# Nanobody variants against a RelE/ParE family toxin

The target was a type II toxin-antitoxin system RelE/ParE family toxin from Hafniaceae.

Target sequence: MNSVFWGNQAVADRMSIFRFLVHKAGAKVAIATDERFIALSSLLSEHPKSGHAINGNMQRRRLIVPHFPFVMVYALESHSVRILRVIHTSRKIAVNYTQKSSFKNHRYQ

Starting nanobody, numbered sequentially rather than by an antibody scheme: QVQLVESGGGVVQPGRSLRLSCAASGFTFAIYSMGWYRQAPGKQRELVAYISFFGLYTRYADSVKGRFTISRDNSKNTMYLQMNSLKPEDTAVYYCARKPVRSNDNTYWGQGTQVTVSS

Predicted starting complex, target first:
Amino acid sequence: MNSVFWGNQAVADRMSIFRFLVHKAGAKVAIATDERFIALSSLLSEHPKSGHAINGNMQRRRLIVPHFPFVMVYALESHSVRILRVIHTSRKIAVNYTQKSSFKNHRYQ
Amino acid sequence: QVQLVESGGGVVQPGRSLRLSCAASGFTFAIYSMGWYRQAPGKQRELVAYISFFGLYTRYADSVKGRFTISRDNSKNTMYLQMNSLKPEDTAVYYCARKPVRSNDNTYWGQGTQVTVSS
Repeated sequence: MNSVFWGNQAVADRMSIFRFLVHKAGAKVAIATDERFIALSSLLSEHPKSGHAINGNMQRRRLIVPHFPFVMVYALESHSVRILRVIHTSRKIAVNYTQKSSFKNHRYQ
Repeated sequence: QVQLVESGGGVVQPGRSLRLSCAASGFTFAIYSMGWYRQAPGKQRELVAYISFFGLYTRYADSVKGRFTISRDNSKNTMYLQMNSLKPEDTAVYYCARKPVRSNDNTYWGQGTQVTVSS
């Protein structure tokens, strides 16, 4: 079991994505998306080599977020994983969330 | 070992205030969004308030909007619920929680703290 650490830029990436999604797609989408990032970091604790090596560097990897337009970039260390970035693969996803999530969470009203 | 410990509950008259605290340990508090839940006798546990990992986004159940305020201090690994203008219907056991991320994941709960609002 590897320790998982989040780098400062990765946490900032999560904050930027969260704030953007709240504005464009609603709070429910923003929360679910961020929970997915956390779930994948837990996966990396158990399966640290699940991402693909970047430019032949076995210690620097990217993990595609299934069914979401994001990639998590991380460093593989001796007994730990350090999440470095969470990157949007396409800006089209922000537009698609807005179009598909026009119905806000009215049951919370 | 993930641990969440609630405190600050008690018996108060309607209209009074309480401040609940949740001390977290065994995980990196600052990277998780958190929530306060409550459960009254014979009812399902319900979300009362949500706070994002970065502390700037909050949401509230309609029944507590304008009366309750959630906050966190990531430097102290502590989340708070300020409960103003308490009503008898706020009587419940209050739990802090780190929310589940999948249907097969467990929510991590504290032991709960009793809040009783009565004349």

All structures and binding effects described here were computed, not measured.

## 1. F53W

The binder received F53W in CDR2, and the predicted outcome was a large decline in binding. Phe53 had packed against the target's Val11, Arg14, Met15 and Asp34. The variant could not be placed reliably on the target, possibly because the larger indole did not fit among those helical residues. The starting nanobody remained the working design.

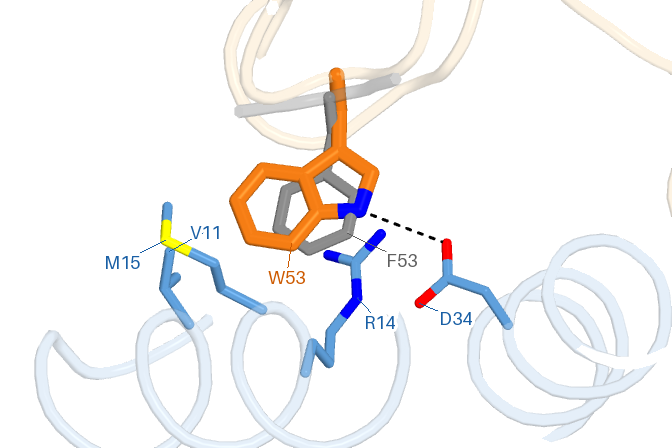
F53W beside target Val11, Arg14, Met15 and Asp34, with the old side chain in gray, the new one in orange and target residues in blue. Each close-up shows one of several predicted models, with close polar atoms joined by dashes; the text goes by what most predictions agree on, which may be fewer bonds.

## 2. I31D/Y32R/F54E

Against the working design, I31D/Y32R/F54E lost heavily on predicted affinity and was dropped. Binder Ile31 had rested on target Trp6, Tyr32 on target Ile38, and Phe54 on target Met15, Phe18 and Arg19. No dependable model of the new complex emerged. Placing three charges on largely nonpolar surfaces was probably costly, though their effects could not be separated.

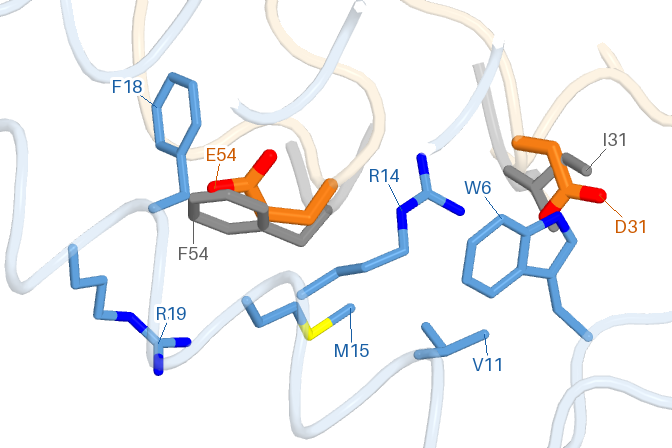
I31D and F54E with target Trp6, Val11, Arg14, Met15, Phe18 and Arg19.

## 3. K99G/V101L

In terms of predicted binding, K99G/V101L in CDR3 was an improvement, and it became the working design. Binder position 99 only grazed target Glu35, whether lysine or glycine. Val101 had packed against target Ile38 and Ala39, whereas Leu101 made a backbone hydrogen bond to Glu35. This suggested that the loop had settled differently, but neither substitution could be credited alone.

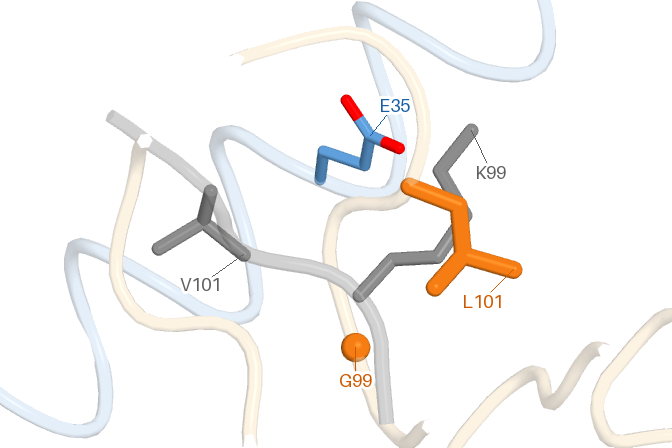
V101L and K99G near target Glu35, with the old binder laid onto the new pose.

## 4. I31M/Y32I

I31M/Y32I in CDR1 was predicted to make the nanobody bind worse and was not kept. Met31 retained the contact with target Trp6 and the backbone hydrogen bond to target Arg14, while Ile32 still lay against target Ile38. Met31 also reached target Val11, which the binder's Phe53 no longer contacted. That trade, or the loss of the ring at position 32, may have contributed.

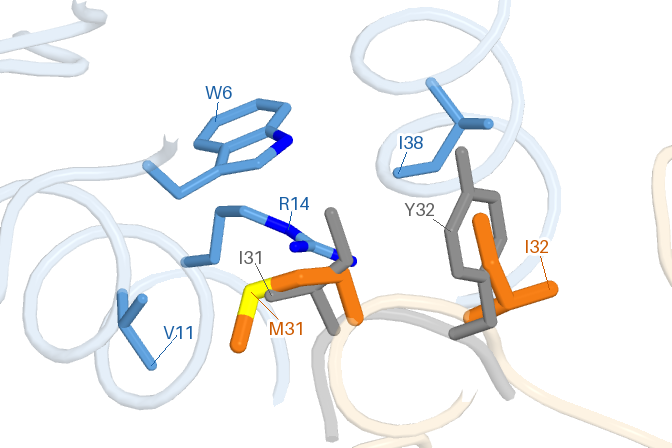
I31M and Y32I with target Trp6, Val11, Arg14 and Ile38.

## 5. L56F

L56F was introduced in CDR2, with essentially no change in computed binding. Both leucine and phenylalanine merely brushed target Arg19, so the ring apparently found little to engage at this edge of the interface. Leu56 stayed.

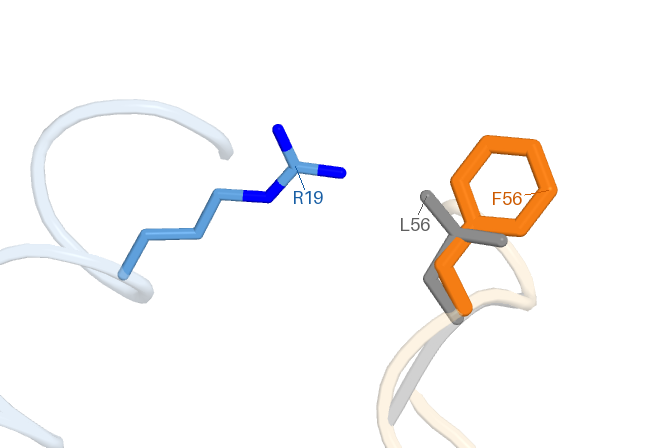
L56F beside target Arg19.

## 6. I31H/L101V/N106Y

The I31H/L101V/N106Y variant won on predicted affinity and replaced the working design. In CDR3, Asn106 had made no consistent contact, but Tyr106 lay against target Ser42, Leu43 and Glu46 and hydrogen-bonded to Glu46. His31 kept the interactions with target Trp6 and Arg14 and added Val11. The restored Val101 lacked the hydrogen bond to target Glu35, while binder Pro100 gained contact with target Ala39. The extra helix surface covered by tyrosine was a plausible source of the gain, although it was not tested alone.

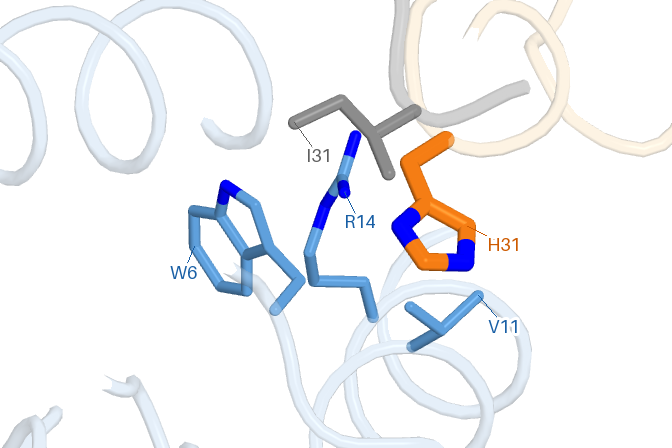
I31H with target Trp6, Val11 and Arg14.

## 7. H31K/Y57W/Y106L

For modelled binding, H31K/Y57W/Y106L was a large step backward, and it was discarded. Lys31 retained the interactions with target Val11 and Arg14, but hydrogen-bonded to the backbone of target Trp6 instead of packing against that residue. Trp57 kept target Phe18 and Ala27 and added Val22. Leu106 lost all of tyrosine's contacts with target Ser42, Leu43 and Glu46. That was the most visible loss, suggesting that a branched side chain could not replace a flat ring there, though the other substitutions may also have hurt.

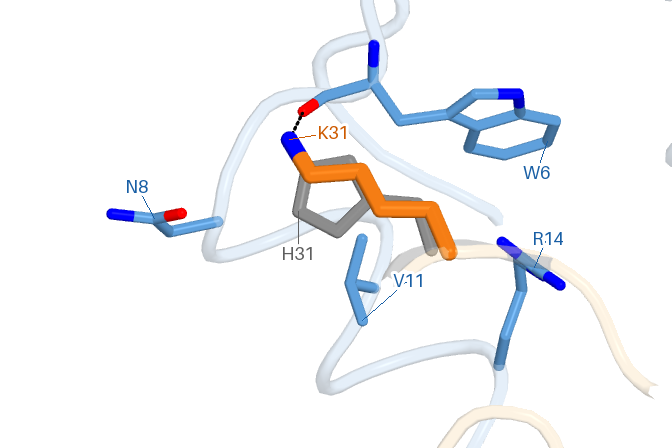
H31K with target Trp6, Asn8, Val11 and Arg14.

## 8. R102L

R102L in CDR3 made the nanobody bind better in the prediction and was carried forward. Arg102 had only skimmed target Ala32 and Glu35. Leu102 packed against the target's Ile31 and Glu35 and formed a backbone hydrogen bond to Glu35. Binder Ser33 also gained a hydrogen bond to that glutamate, while Pro100 lost its packing there, and binder Ser52 came against target Phe18. A compact nonpolar side chain probably sat more closely on the helix than arginine, positioning nearby polar groups around Glu35.

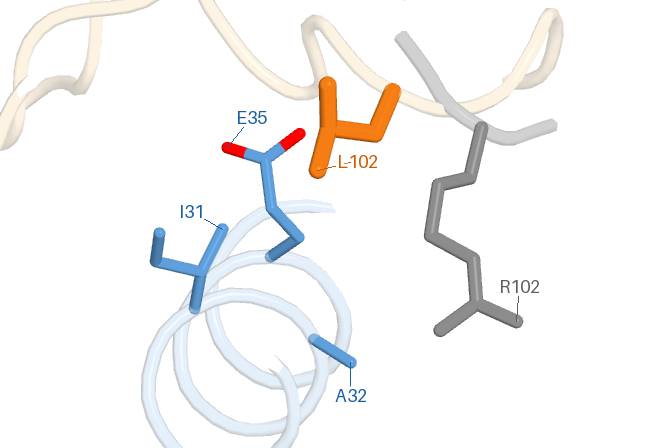
R102L with target Ile31, Ala32 and Glu35.

## 9. Y32F/R59S/L102K

The substitutions Y32F/R59S/L102K brought a decline in predicted binding and were rejected. Phe32 kept target Ile38 but lost the contact Tyr32 had with target Trp6. Ser59 and Lys102 both gave up packing against target Ile31, and Lys102 hardly reached target Glu35. The hydrogen bonds from binder positions 33 and 102 to Glu35 disappeared, as did the contacts of Ser52 with target Phe18 and Pro100 with target Ile38. Pro100 regained Glu35 and Tyr106 recovered its hydrogen bond to target Glu46, apparently without making up the difference.

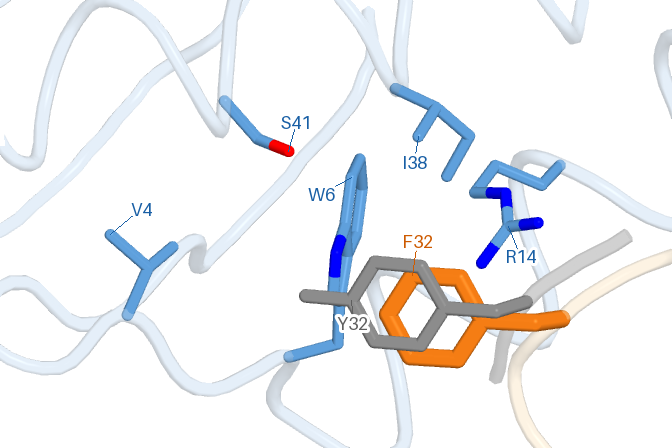
Y32F with target Val4, Trp6, Arg14, Ile38 and Ser41.

## 10. Y57R/G99A

Against the working design, Y57R/G99A lost on computed affinity and was set aside. Tyr57 had covered target Phe18 and Val22, whereas Arg57 reached only Phe18. Ala99, like glycine, made marginal contact with target Glu35 and Ile38, but binder Ser33 lost its hydrogen bond to Glu35. Either a charge beside a nonpolar patch or a methyl group disturbing CDR3 could have been responsible.

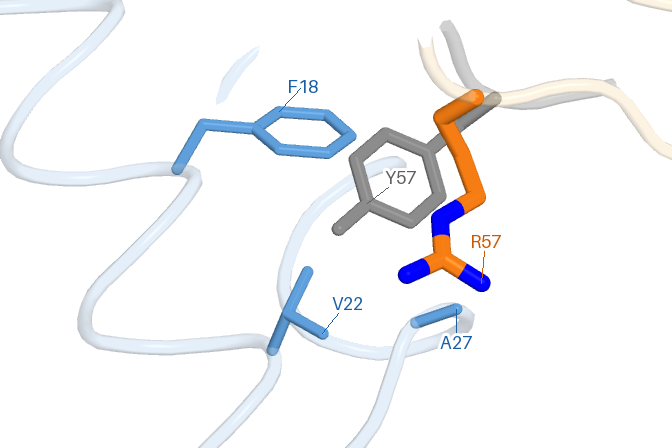
Y57R with target Phe18, Val22 and Ala27.

## 11. Y57G/R59K

In terms of expected binding, Y57G/R59K was neither a gain nor a loss, and the working design stood. Gly57 kept only a trace of contact with target Phe18, and neither Lys59 nor Leu102 packed against target Ile31. Binder Tyr106 gained a hydrogen bond to target Glu46. The contacts did not readily explain the tie, which suggested that the ring at position 57 was dispensable.

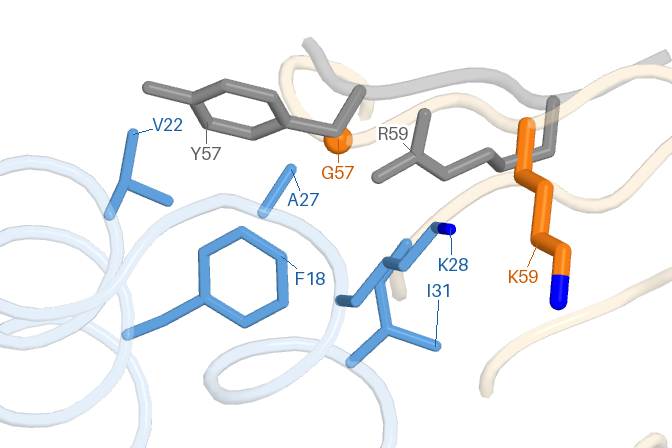
Y57G and R59K with target Phe18, Val22, Ala27, Lys28 and Ile31.

## 12. G99E/V101A

G99E/V101A was predicted to make the nanobody bind far worse and went no further. Gly99 had sat just within reach of target Glu35 and Ile38, and in the working design Val101 made a backbone hydrogen bond to Glu35. The variant gave no trustworthy bound structure. A new carboxylate may have repelled Glu35 or crowded the loop, although an effect of Ala101 could not be excluded.

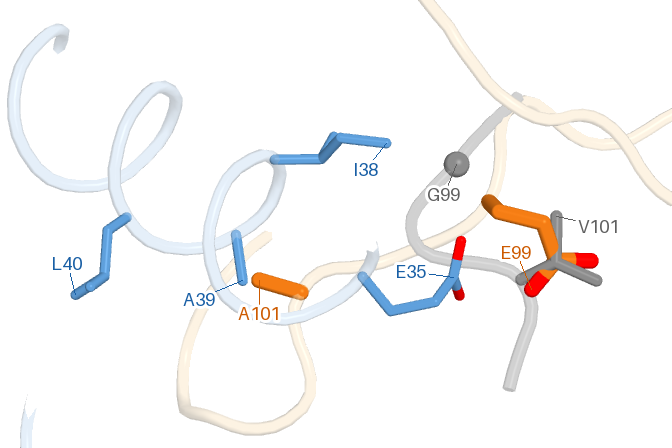
V101A and G99E with target Glu35, Ile38, Ala39 and Leu40, the variant laid onto the earlier design's pose.

## 13. Y32F/F54V

With Y32F/F54V, the modelled outcome was a decline in binding, so neither substitution was kept. Phe32 again held target Ile38 without Trp6, and the shorter Val54 held target Phe18 without Met15. Binder Phe53 gained Phe18, but His31 lost target Trp6, Leu102 lost target Ile31, and Ser33 lost its hydrogen bond to target Glu35. Thinner packing in both CDR1 and CDR2 was a likely cause.

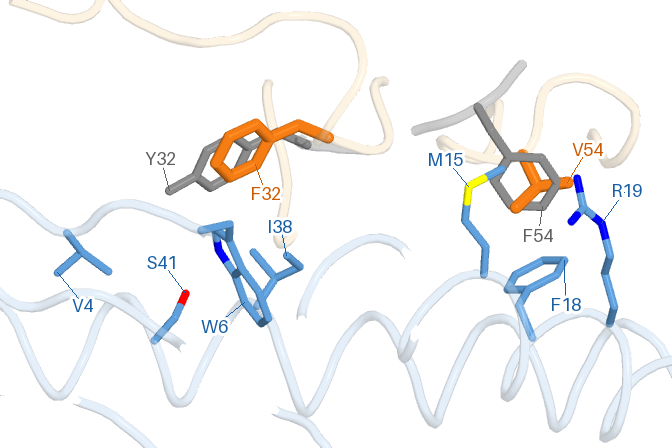
Y32F and F54V with target residues including Trp6, Met15, Phe18 and Ile38.

## 14. F53L/F54Y/Y106F

The F53L/F54Y/Y106F variant tied with the working design on predicted affinity and was not adopted. Leu53 kept target Arg14 and Met15 but lost Asp34. Tyr54 traded target Phe18 for Val11 while keeping Met15, which binder Leu56 now also contacted. Phe106 retained target Ala39 and Ser42 but not Leu43. Bulky hydrophobic replacements seemed able to redistribute the packing, and the hydroxyl at position 106 appeared unnecessary in this combination.

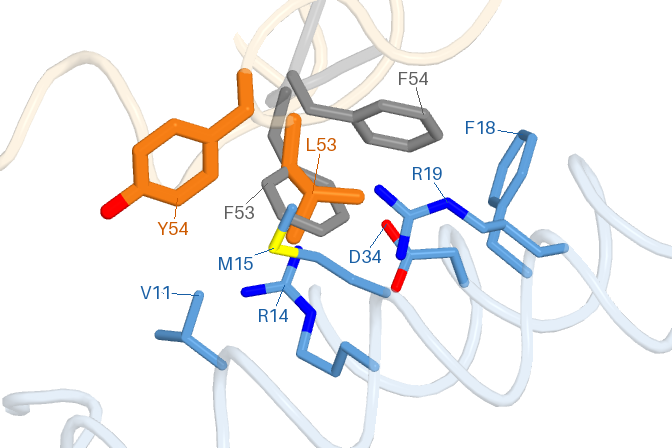
F53L and F54Y with target Val11, Arg14, Met15, Phe18, Arg19 and Asp34.

## 15. Y57L

For computed binding, Y57L was neither an advance nor a setback, and Tyr57 stayed. Leu57 kept target Phe18 and exchanged Val22 for the target's Ala27 and Ile31, while binder Leu102 lost its packing against target Glu35. One set of nonpolar contacts apparently served about as well as the other.

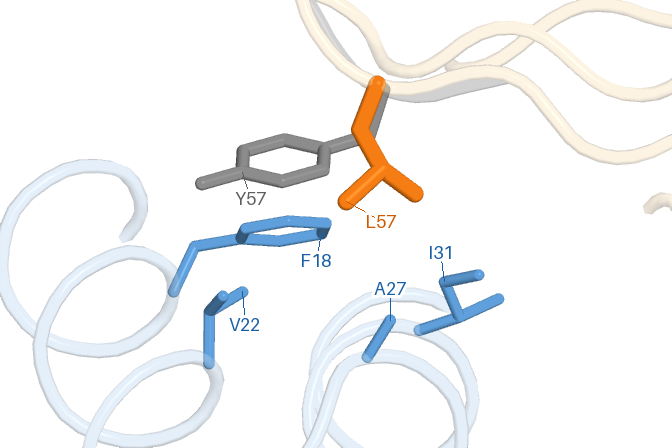
Y57L with target Phe18, Val22, Ala27 and Ile31.

## 16. H31Y/P100Q

H31Y/P100Q made the nanobody bind worse in the prediction and was dropped. Tyr31 preserved histidine's contacts and added a hydrogen bond to target Asn8. Gln100 lay against target Glu35, leaving the Ile38 and Ala39 surface that proline had covered. Binder Ser33 and Leu102 both lost their hydrogen bonds to Glu35, and Arg59 lost target Ile31. Removing proline may have loosened the CDR3 shape that supported these interactions, though the substitutions were not separated.

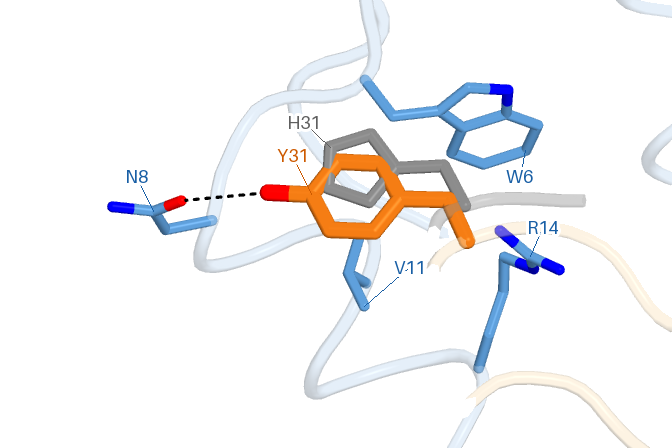
H31Y with target Trp6, Asn8, Val11 and Arg14.

## Final design

The best design was variant 8, which differed from the start by I31H/K99G/R102L/N106Y. It was predicted to bind far better than the starting nanobody, and its interface was modelled with confidence.

Final sequence: QVQLVESGGGVVQPGRSLRLSCAASGFTFAHYSMGWYRQAPGKQRELVAYISFFGLYTRYADSVKGRFTISRDNSKNTMYLQMNSLKPEDTAVYYCARGPVLSNDYTYWGQGTQVTVSS

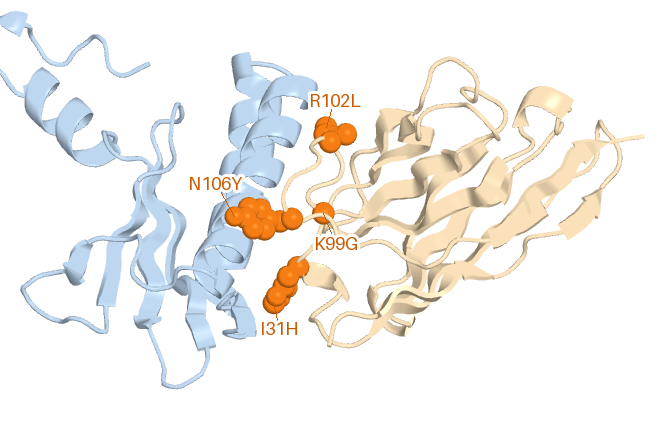
The whole final complex, with the target in pale blue, the binder in pale orange and side chains that differ from the start as orange spheres.

## What the predictions favored

The predictions favored a CDR3 fitted closely along the target helix from Ile31 to Leu43. Leucine at binder position 102 had the clearest support, as the only improvement from a single substitution. Combined substitutions pointed to glycine at 99, proline at 100 and an aromatic ring at 106. Target Glu35 was the polar focus, hydrogen-bonded by binder Ser33 and the backbone at 101 and 102. Every variant seen to lose the Ser33 bond had weaker predicted binding.

In CDR1, the favored pair was His31, against target Trp6 and Val11 with a backbone hydrogen bond to Arg14, and Tyr32, spanning target Trp6 and Ile38. In CDR2, bulky hydrophobic side chains at 53 and 54 suited the surface around target Met15 and Phe18. Binder positions 56 and 57 were more permissive.

The predictions argued against tryptophan at binder position 53. With less certainty, because the substitutions came in groups, they also disfavored charges at 31, 32, 54 and 57, replacing Tyr32, valine at 54, glutamate at 99, glutamine at 100, lysine at 102 and leucine at 106.